Student: The target is phosphoglycerate mutase from Corynebacterium argentoratense: MARFALVRHGETPSNIDHLLDTAHPGADLTELGRTQAQEAGRNLSERGYTRIYSSRIARAIQTAQHTGIDYHGQLPGLEEISAGELEMRGDDDALRIYQGAFNSWVYDATPVAFDRAYTDFDHAILVPGGESYATFIDRFYPTITQLLDSGLDKFAIVSHGAAIRTFVANACDVDRQLIANSIYPNCGIVEITTDGPIGTWPVNLPTLTPR

The starting minibinder is: MNLDDESLEDLKIFYGFLAIVLILVMNGVSPELAKEVVEKALDQNFDEEDAETLKDMLENIFEGEIEGFDSKIENEEDLEEGLEFVDEKIDEKE

Modelled complex:
């Protein structure tokens, strides 16, 4: 049994400007983003976390580095859900299409087990140039399980808002309507306990804001 | 079009994509744009024959040309009713 934290990166200029910034390297943290990371680090330290990893995106690396927790480096597969052809758009149609696409993975995903065969629906790429549910799961999940299989029983990972929400909806015992209809705060901390089969894992969510 | 003539597998795939249209509309995308997004997804993810079959089902349900469901889809409520109708057809085959 392990406990791990998924932390959304701190604020960036793209968050301020409401831009779909998903590609490498991504925007740097703002001054507030760095402060948020320091506060998250204090919170994680108080909870006994001594080891933190990040995605390979600049804002996630910088968040991990500013926590004051021992940084163990970047890991593959933990990047934000790709915005594809919507990359760096901030208009309402782009934002609504992107959010609607990954909400479909939250509402209608089959979260009981990652072991089931994918359907044709799971392979659908909803955002042109983006990725499917199956592609996301196949990149994000193995990175988590490799850490768990290595014998680590407590660790933190800095990743991204849509990615964390989608993983939580599929891996954890959670209210999916709440996940789909809420805003995940920068440097919000999700704690997951690997108690039982995946799809049923207990989760402690940060304070969420309704959309 | 008569959904009784469609396979259980095709109905389940269609239901999933129609649910995506609803989710997009619930998130504020117009029904017409949501349909376009899903049509492009179908073209991207299925071969030409299968994509055309699924797009024909989508067009017919939007235009009120499904036997037993003859209302055009113009809003979120219409989509919810369409999904309930398709789900009922799936249940009849299961």
């Amino acid at each position: 049994m392990a406990r791990f934290a998924l932390v959304r990166h701190g604020e960036t200029p793209s968050n301020i400007d409401h831009l779909l910034d998903t590609a490498h390297p991504g925007a740097d943290l703002t001054e507030l983003g760095r402060t948020q990371a320091q506060e998250a680090g204090r919170n994680l330290s108080e909870r006994g976390y001594t080891r933190i990893y990040s995605s390979r995106i600049a804002r996630a690396i910088q968040t991990a580095q500013h926590t004051g927790i021992d940084y163990h480096g970047q890991l593959p597969g933990l990047e934000e859900i790709s915005a594809g052809e919507l990359e760096m758009r901030g208009d309402d149609d782009a934002l609504r299409i992107y959010q609607g696409a990954f909400n479909s993975w939250v509402y209608d995903a089959t979260p009981v087990a990652f072991d089931r065969a994918y359907t044709d629906f799971d392979h659908a790429i909803l955002v042109p140039g983006g990725e499917s549910y199956a592609t996301f799961i196949d990149r994000f999940y193995p990175t988590i399980t490799q850490l768990l299989d290595s014998g680590l029983d407590k660790f933190a990972i800095v990743s991204h808002g849509a990615a964390i929400r989608t993983f939580v909806a599929n891996a954890c015992d959670v209210d999916r309507q709440l996940i789909a209809n809420s805003i995940y705060p920068n440097c919000g901390i999700v704690e997951i306990t690997t108690d039982g089969p995946i799809g049923t894992w207990p989760v402690n969510l940060p304070t969420l804001t309704p959309r | 079009m008569n959904l009784d003539d469609e396979s259980l597998e095709d109905l389940k795939i269609f239901y999933g994509f129609l649910a995506i249209v609803l989710i997009l509309v619930m998130n504020g995308v117009s029904p017409e744009l949501a349909k376009e997004v899903v049509e492009k997804a179908l073209d991207q993810n299925f071969d030409e024959e299968d994509a055309e079959t699924l797009k024909d089902m989508l067009e017919n349900i939007f235009e009120g040309e499904i036997e037993g469901f003859d209302s055009k889809i113009e809003n979120e409520e219409d989509l919810e009713e369409g999904l309930e109708f398709v789900d009922e057809k799936i249940d009849e085959k299961e």

Tutor: All structures and binding outcomes here are computed predictions, with no measurements behind them.

Student: Binder Gly16 grazes target Phe121, and binder Val37 rests on target Ile97. Would you expect G16K+V37T to destabilise the complex?

Tutor: No, it is predicted to be stabilised, and this variant becomes the incumbent, the design that further steps build on. In the binder's first helix, Lys16 lies against target Phe121. In its second, Thr37 only brushes target Ile97 and Leu126, while Gln44 gains a hydrogen bond to the backbone of target Gly129. Lysine's long hydrocarbon stem may cover the aromatic ring as glycine cannot, though either substitution could be responsible.

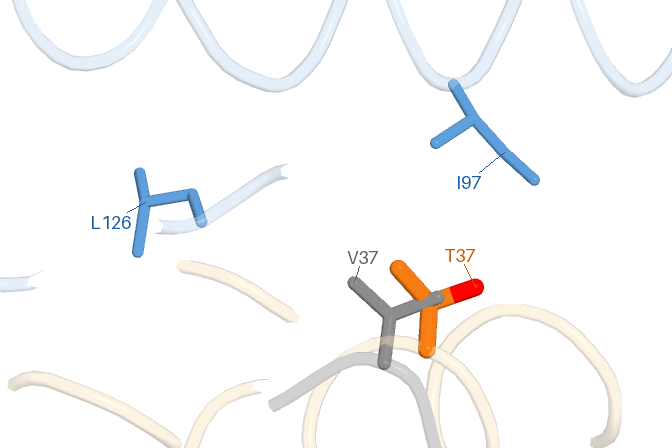
V37T beside target Ile97 and Leu126, with the old side chain gray, the new one orange and target residues blue. Only one of the repeated predictions is pictured each time, with dashes for its possible hydrogen bonds; a bond that most other predictions lack is treated as absent in the text.

Student: Binder Leu24 touches target Ile97 and Gly100, and binder Lys40 touches target Pro128. Would L24N+K40M tighten or loosen the grip?

Tutor: Loosen it greatly, by prediction, so the incumbent stays. No reliable binding arrangement emerges. Polar asparagine probably suits that nonpolar patch poorly, but its effect is mixed with methionine's.

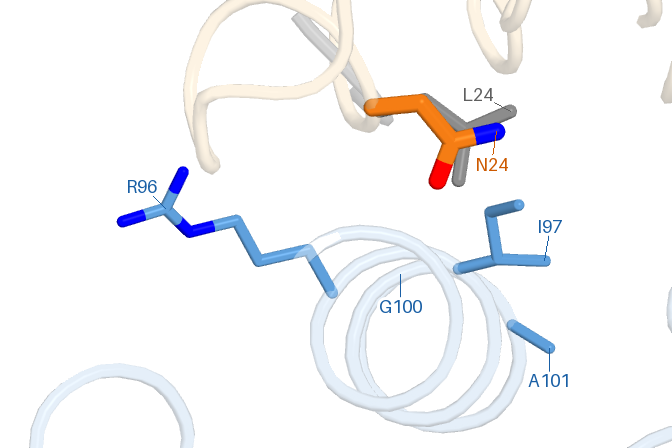
L24N beside target Arg96, Ile97, Gly100 and Ala101.

Student: Binder Lys16 covers target Phe121, while binder Thr37 skims target Ile97 and Leu126. Is K16Q+T37V affinity-enhancing, affinity-reducing or neutral?

Tutor: Affinity-reducing in the model, so it is set aside. Binder Gln16 still meets target Phe121, and Val37 returns to target Ile97. However, binder Phe17 leaves target Phe121, and binder Gln44 loses its contact with target Ile125 and its bond to Gly129. These indirect losses may explain the decline.

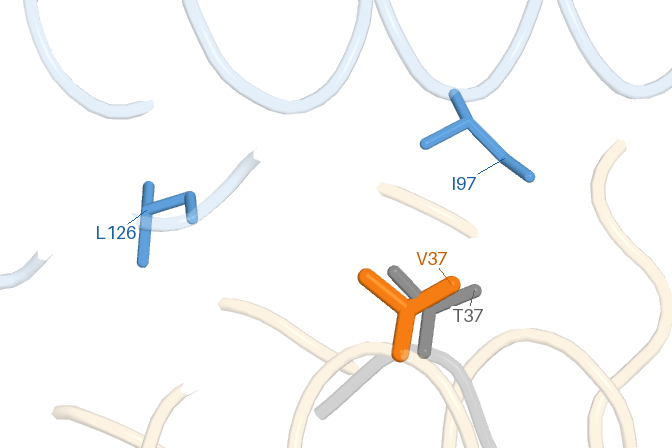
T37V beside target Ile97 and Leu126.

Student: Binder Ile23 touches target Ser104. Binder Gln44 lies against target Ile125 and Pro128 and bonds to the Gly129 backbone. How does I23S+Q44I alter the interaction?

Tutor: The predicted interaction is sharply diminished, with no trustworthy placement of the binder, and neither substitution is kept. Serine offers less nonpolar surface, and isoleucine's side chain cannot hydrogen-bond, so both helices may lose support.

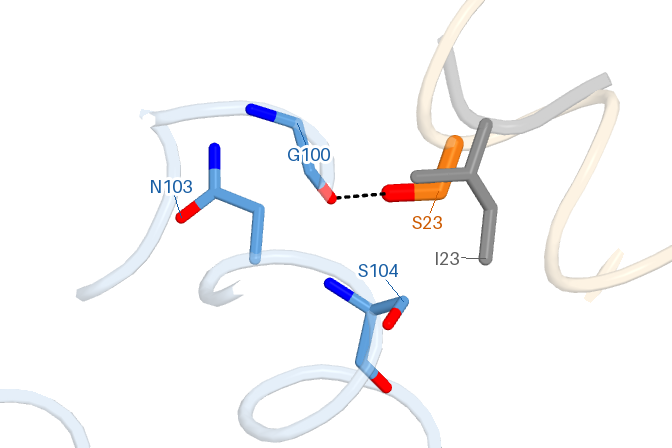
I23S beside target Gly100, Asn103 and Ser104.

Student: Binder Lys16 sits on target Phe121, and Gly28, in a binder loop, hydrogen-bonds through its backbone to target Arg96. What's the binding verdict on K16I+G28Y?

Tutor: Unfavorable: much weaker predicted binding, so the incumbent holds. The modelled complex is too uncertain to read contacts from. The loop may need glycine's backbone freedom, although the accompanying isoleucine could also hurt.

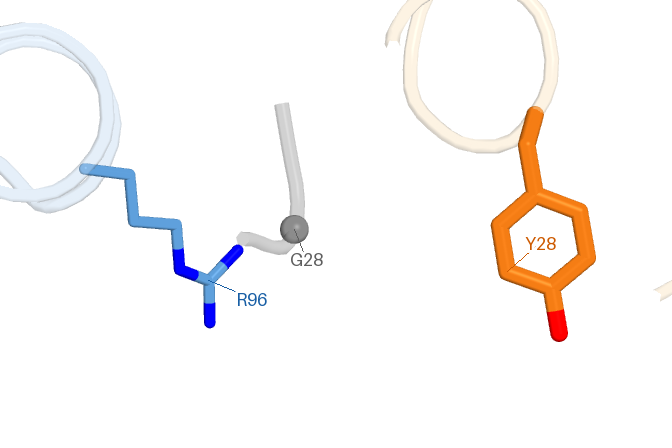
G28Y near target Arg96, with the variant laid onto the earlier design's pose.

Student: Binder Phe17 touches target Phe121 and Ala124, while binder Val21 has no lasting target contact. Would you expect F17Y+V21I to destabilise the complex?

Tutor: No, predicted stability stays about the same, and the incumbent is retained. Binder Tyr17 keeps target Phe121 but not Ala124, binder Ile21 remains unengaged, and binder Ile23 picks up target Gly100. The extra hydroxyl and methyl groups apparently find little to do.

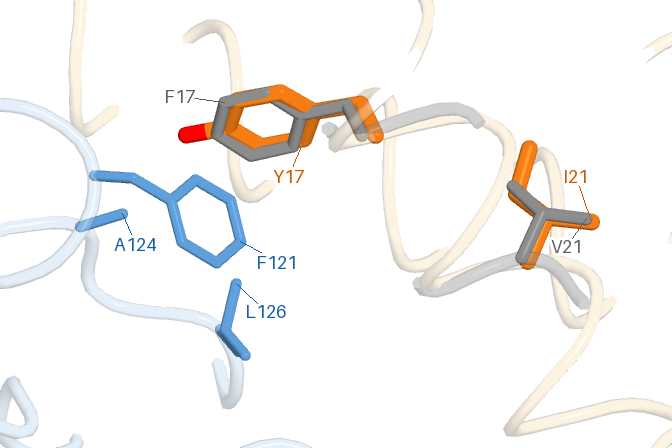
F17Y+V21I with target Phe121, Ala124 and Leu126.

Student: Binder Thr37 only just reaches target Ile97 and Leu126. Would T37I tighten or loosen the grip?

Tutor: Loosen it considerably, according to the prediction, so threonine stays. Binder Ile37 does settle against both residues, binder Asn27 bonds to target Asn103, and binder Phe46 meets target Asp120. But binder Leu24 loses target Ile97, and Asn27 loses its bond to the target's Arg96 backbone. The bulkier side chain may displace the first helix, so better local packing can make a worse interface.

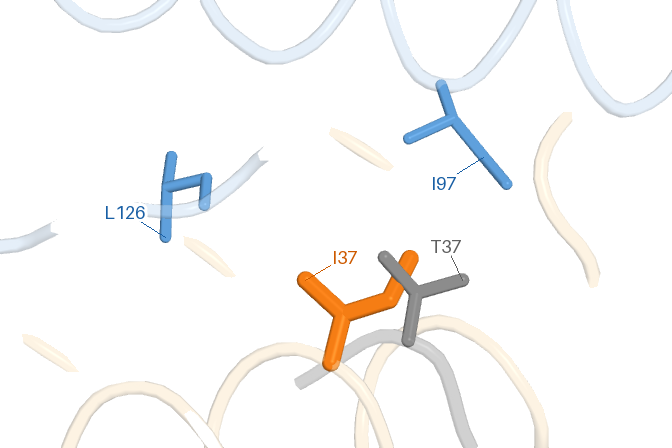
T37I beside target Ile97 and Leu126.

Student: Binder loop residue Val29 rests on target Arg96 and Ile97, and binder Gln44 engages target Ile125, Pro128 and Gly129. How would you classify V29Y+Q44L for affinity?

Tutor: As strongly affinity-reducing in the model, and it is dropped. No dependable complex appears. Tyrosine may crowd the loop's contact site, while leucine lacks glutamine's hydrogen-bonding amide.

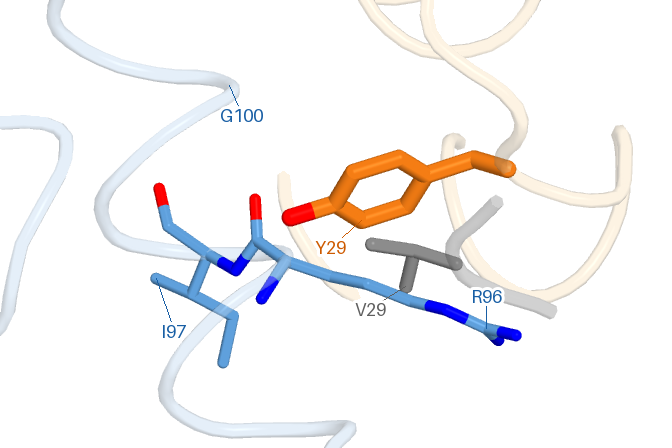
V29Y beside target Arg96, Ile97 and Gly100.

Student: Binder Ile23 meets target Ser104. Binder Asn27 touches target Gly100 and bonds to the Arg96 backbone. What does I23V+N27D do to the interaction?

Tutor: It is predicted to be greatly diminished, leaving the incumbent in place. Binder Val23 touches target Gly100, Asn103 and Ser104, and binder Asp27 bonds to target Asn103 and the Gly100 backbone. The bond from position 27 to target Arg96 disappears, as does binder Gln44's bond to target Gly129. Aspartate cannot donate a side-chain hydrogen bond as asparagine does, which may favor a poorer arrangement, but valine's share is unknown.

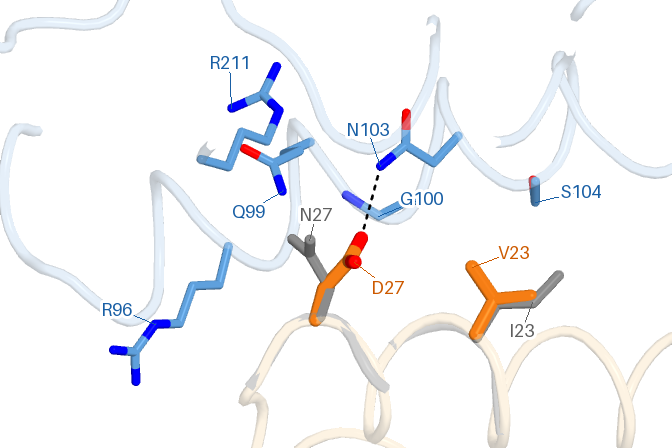
I23V+N27D with target residues including Arg96, Gly100, Asn103 and Ser104.

Student: Binder Val29 contacts target Arg96 and Ile97. Binder Asn45, ending the second helix, touches target Ala124 and bonds to the Ile125 backbone. What's the verdict on V29D+N45W?

Tutor: Unfavorable: far weaker computed binding, and both are discarded. The binder finds no convincing position. Putting charge against target Ile97 and removing a backbone-binding amide could each be costly.

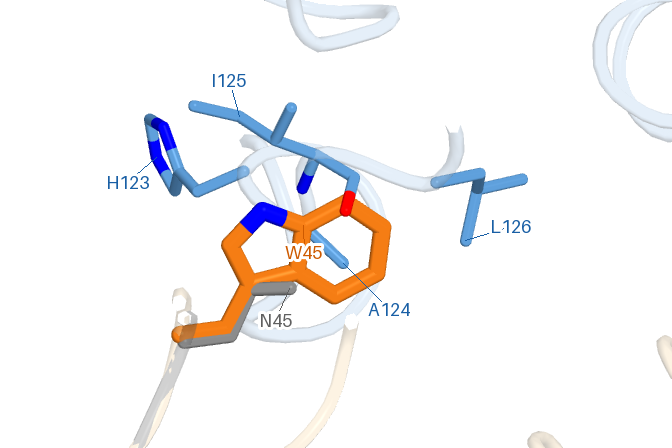
N45W near target His123, Ala124, Ile125 and Leu126, with the variant laid onto the earlier design's pose.

Student: Binder Lys40 leans on target Pro128. Would you expect K40M alone to destabilise the complex?

Tutor: Yes, the modelled complex is destabilised, so lysine remains. Binder Met40 makes no persistent target contact, and binder Gln44 loses its bond to target Gly129. A new salt bridge between binder Lys16 and target Asp108 apparently cannot compensate. The decline is smaller than with L24N+K40M, suggesting that L24N does harm of its own.

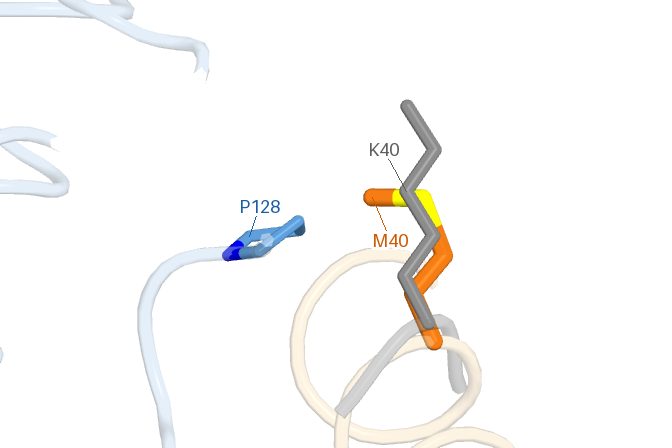
K40M beside target Pro128.

Student: Binder Ala41, in the second helix, touches target Leu126. Would A41V tighten or loosen the grip?

Tutor: Tighten it, the prediction says, making this the new incumbent. Binder Val41 spans target Leu126, Val127 and Pro128. Binder Lys40 gains a salt bridge to target Glu85, while binder Ile23 and Thr37 reach target Gly100 and Pro128, respectively. Valine's added methyl groups probably fill spare room against this nonpolar loop.

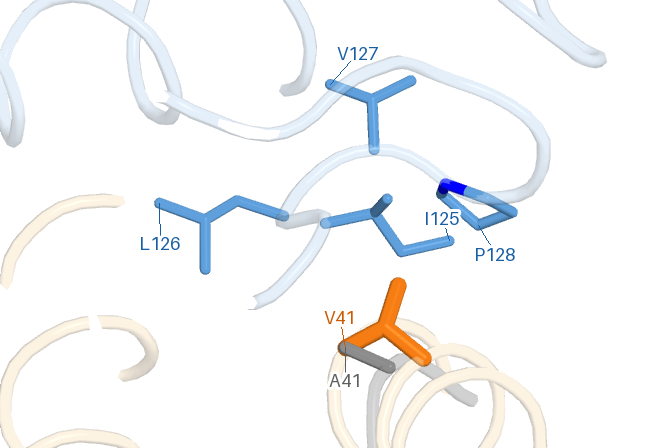
A41V beside target Ile125, Leu126, Val127 and Pro128.

Student: Binder Asn45 still touches target Ala124 and bonds to the Ile125 backbone. How does N45W by itself alter the interaction?

Tutor: The computed interaction is severely diminished, so asparagine stays. Binder Trp45 lies across target Asp120, His123 and Ala124, but the backbone bond is gone. Farther away, binder Leu24 loses target Ile97, and binder Asn27 trades its bond to target Arg96 for one to Asn103, as with T37I. The large ring may shift the whole binder.

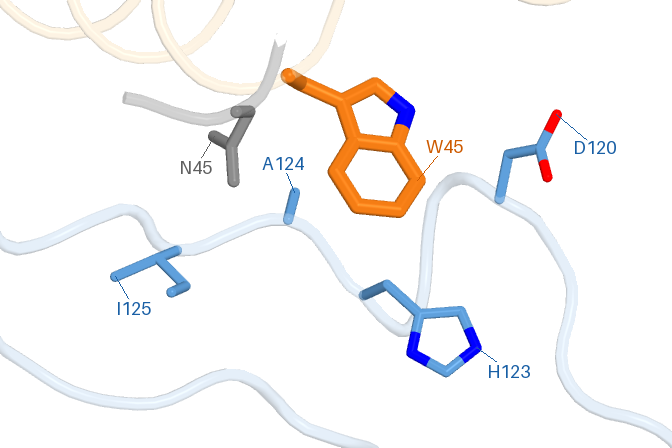
N45W beside target Asp120, His123, Ala124 and Ile125.

Student: With binder Lys16 on target Phe121, and binder Asn45 on target Ala124 and Ile125, is K16L+N45L affinity-enhancing, affinity-reducing or neutral?

Tutor: Heavily affinity-reducing, by prediction, and it is not carried forward. There is no credible docking to inspect. Leucine is close to asparagine in size, hinting that hydrogen bonding matters at binder position 45, though losing lysine confounds the comparison.

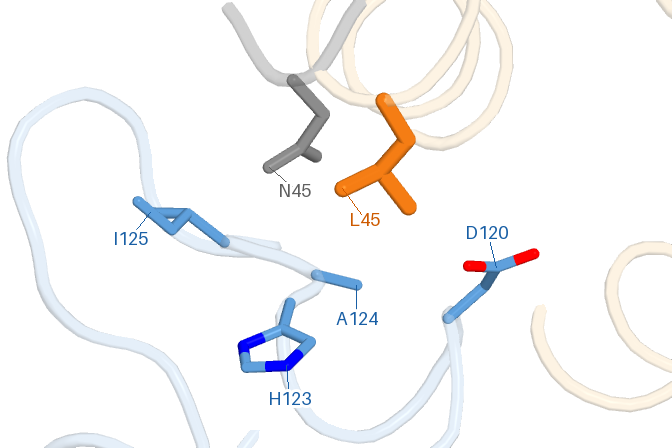
N45L beside target Asp120, His123, Ala124 and Ile125.

Student: Binder Leu33 lies against target Asp93 and Ile97, and binder Thr37 now touches target Pro128. What's the binding verdict on L33T+T37I?

Tutor: Unfavorable: binding is expected to be much weaker, so the incumbent stands. The binder's placement is unresolved. T37I alone is already damaging in an earlier design, so this step says little about shortening binder Leu33.

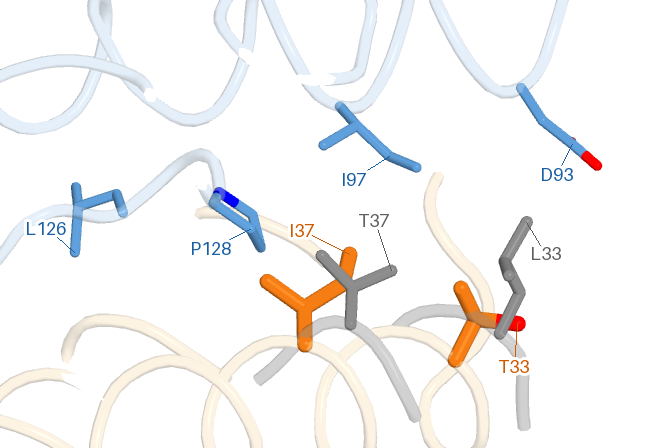
L33T+T37I with target Asp93, Ile97, Leu126 and Pro128.

Student: In the binder's first helix, Phe17 touches target Phe121, and Ile20 touches target Phe121 and Leu126. Would you expect F17W+I20Y to destabilise the complex?

Tutor: No, the modelled complex is stabilised, and this becomes the incumbent. Binder Trp17 covers target Phe121, Ala124 and Leu126. Binder Tyr20 keeps isoleucine's partners, adds target Ala101 and Ser104, and hydrogen-bonds to the target's Leu126 backbone. Some contacts lapse, including binder Thr37 with target Pro128 and binder Val41 with target Leu126. The larger rings probably fill the space between the target's helices and loop, though neither can take sole credit.

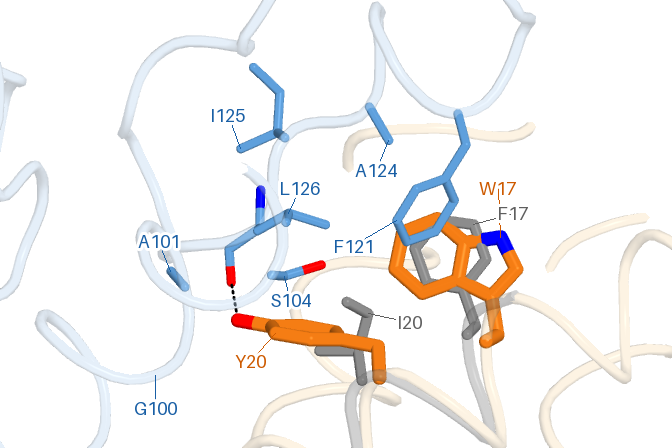
F17W+I20Y with target residues including Ala101, Ser104, Phe121, Ala124 and Leu126.

Student: Binder Leu33 contacts target Asp93 and Ile97. Binder Asn45 touches target Ala124 and Ile125, bonding to the latter's backbone. Would L33P+N45S tighten or loosen the grip?

Tutor: Loosen it drastically in the prediction, so both are left out. No well-defined complex results. Proline may disrupt the second helix, and serine may be too short to reach the target backbone.

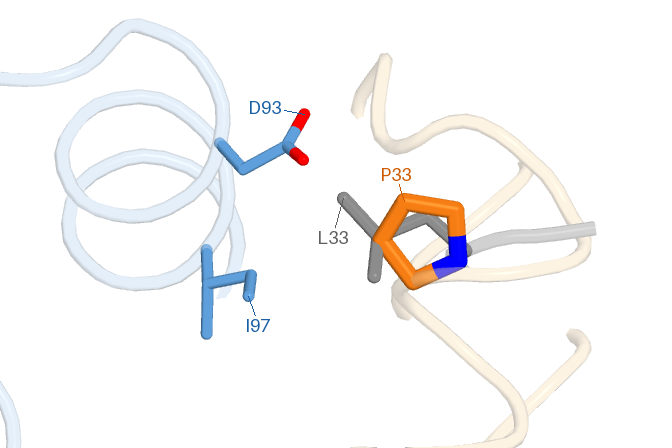
L33P beside target Asp93 and Ile97.

Student: Which design comes out best overall?

Tutor: The one carrying G16K+F17W+I20Y+V37T+A41V. Its predicted binding is far better than the starting design's, and its interface is modelled with confidence: MNLDDESLEDLKIFYKWLAYVLILVMNGVSPELAKETVEKVLDQNFDEEDAETLKDMLENIFEGEIEGFDSKIENEEDLEEGLEFVDEKIDEKE

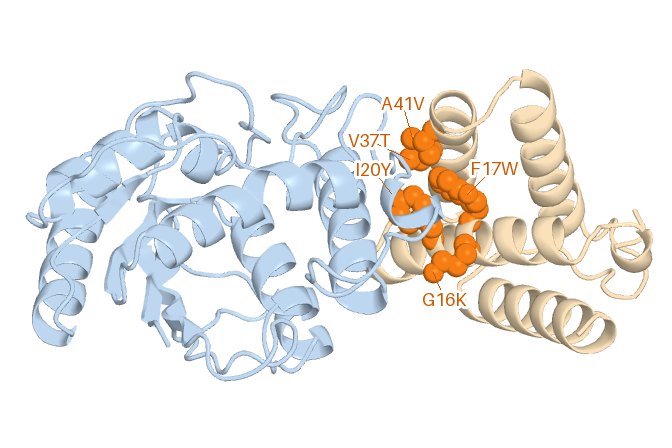
The whole final complex, with the target pale blue, the binder pale orange and side chains that differ from the start as orange spheres.

Student: What does this target want from a binder?

Tutor: The predictions favor nonpolar cover over target Ile97, Phe121 and the loop from Ala124 to Pro128, secured by hydrogen bonds to the target's backbone.

On the binder's first helix, that means large aromatics at 17 and 20, supported as a pair, and nonpolar Ile23 and Leu24. Binder Lys16 both covers target Phe121 and pairs with Asp108. Binder Asn27, Gly28, Val29 and Leu33 hold the target helix around Arg96 and Ile97, although none is varied alone.

On the second helix, the predictions favor small Thr37, Lys40 facing target Glu85, and Val41 against the target loop. The amides of binder Gln44 and Asn45 suit the backbone of target Gly129 and Ile125.

They disfavor isoleucine at binder position 37, methionine at 40 and tryptophan at 45. Paired substitutions also caution against removing the backbone-binding amides, making nonpolar contacts polar, crowding the binder's loop or putting proline in a helix. Added bulk appears to help only where the surrounding backbone hydrogen bonds survive.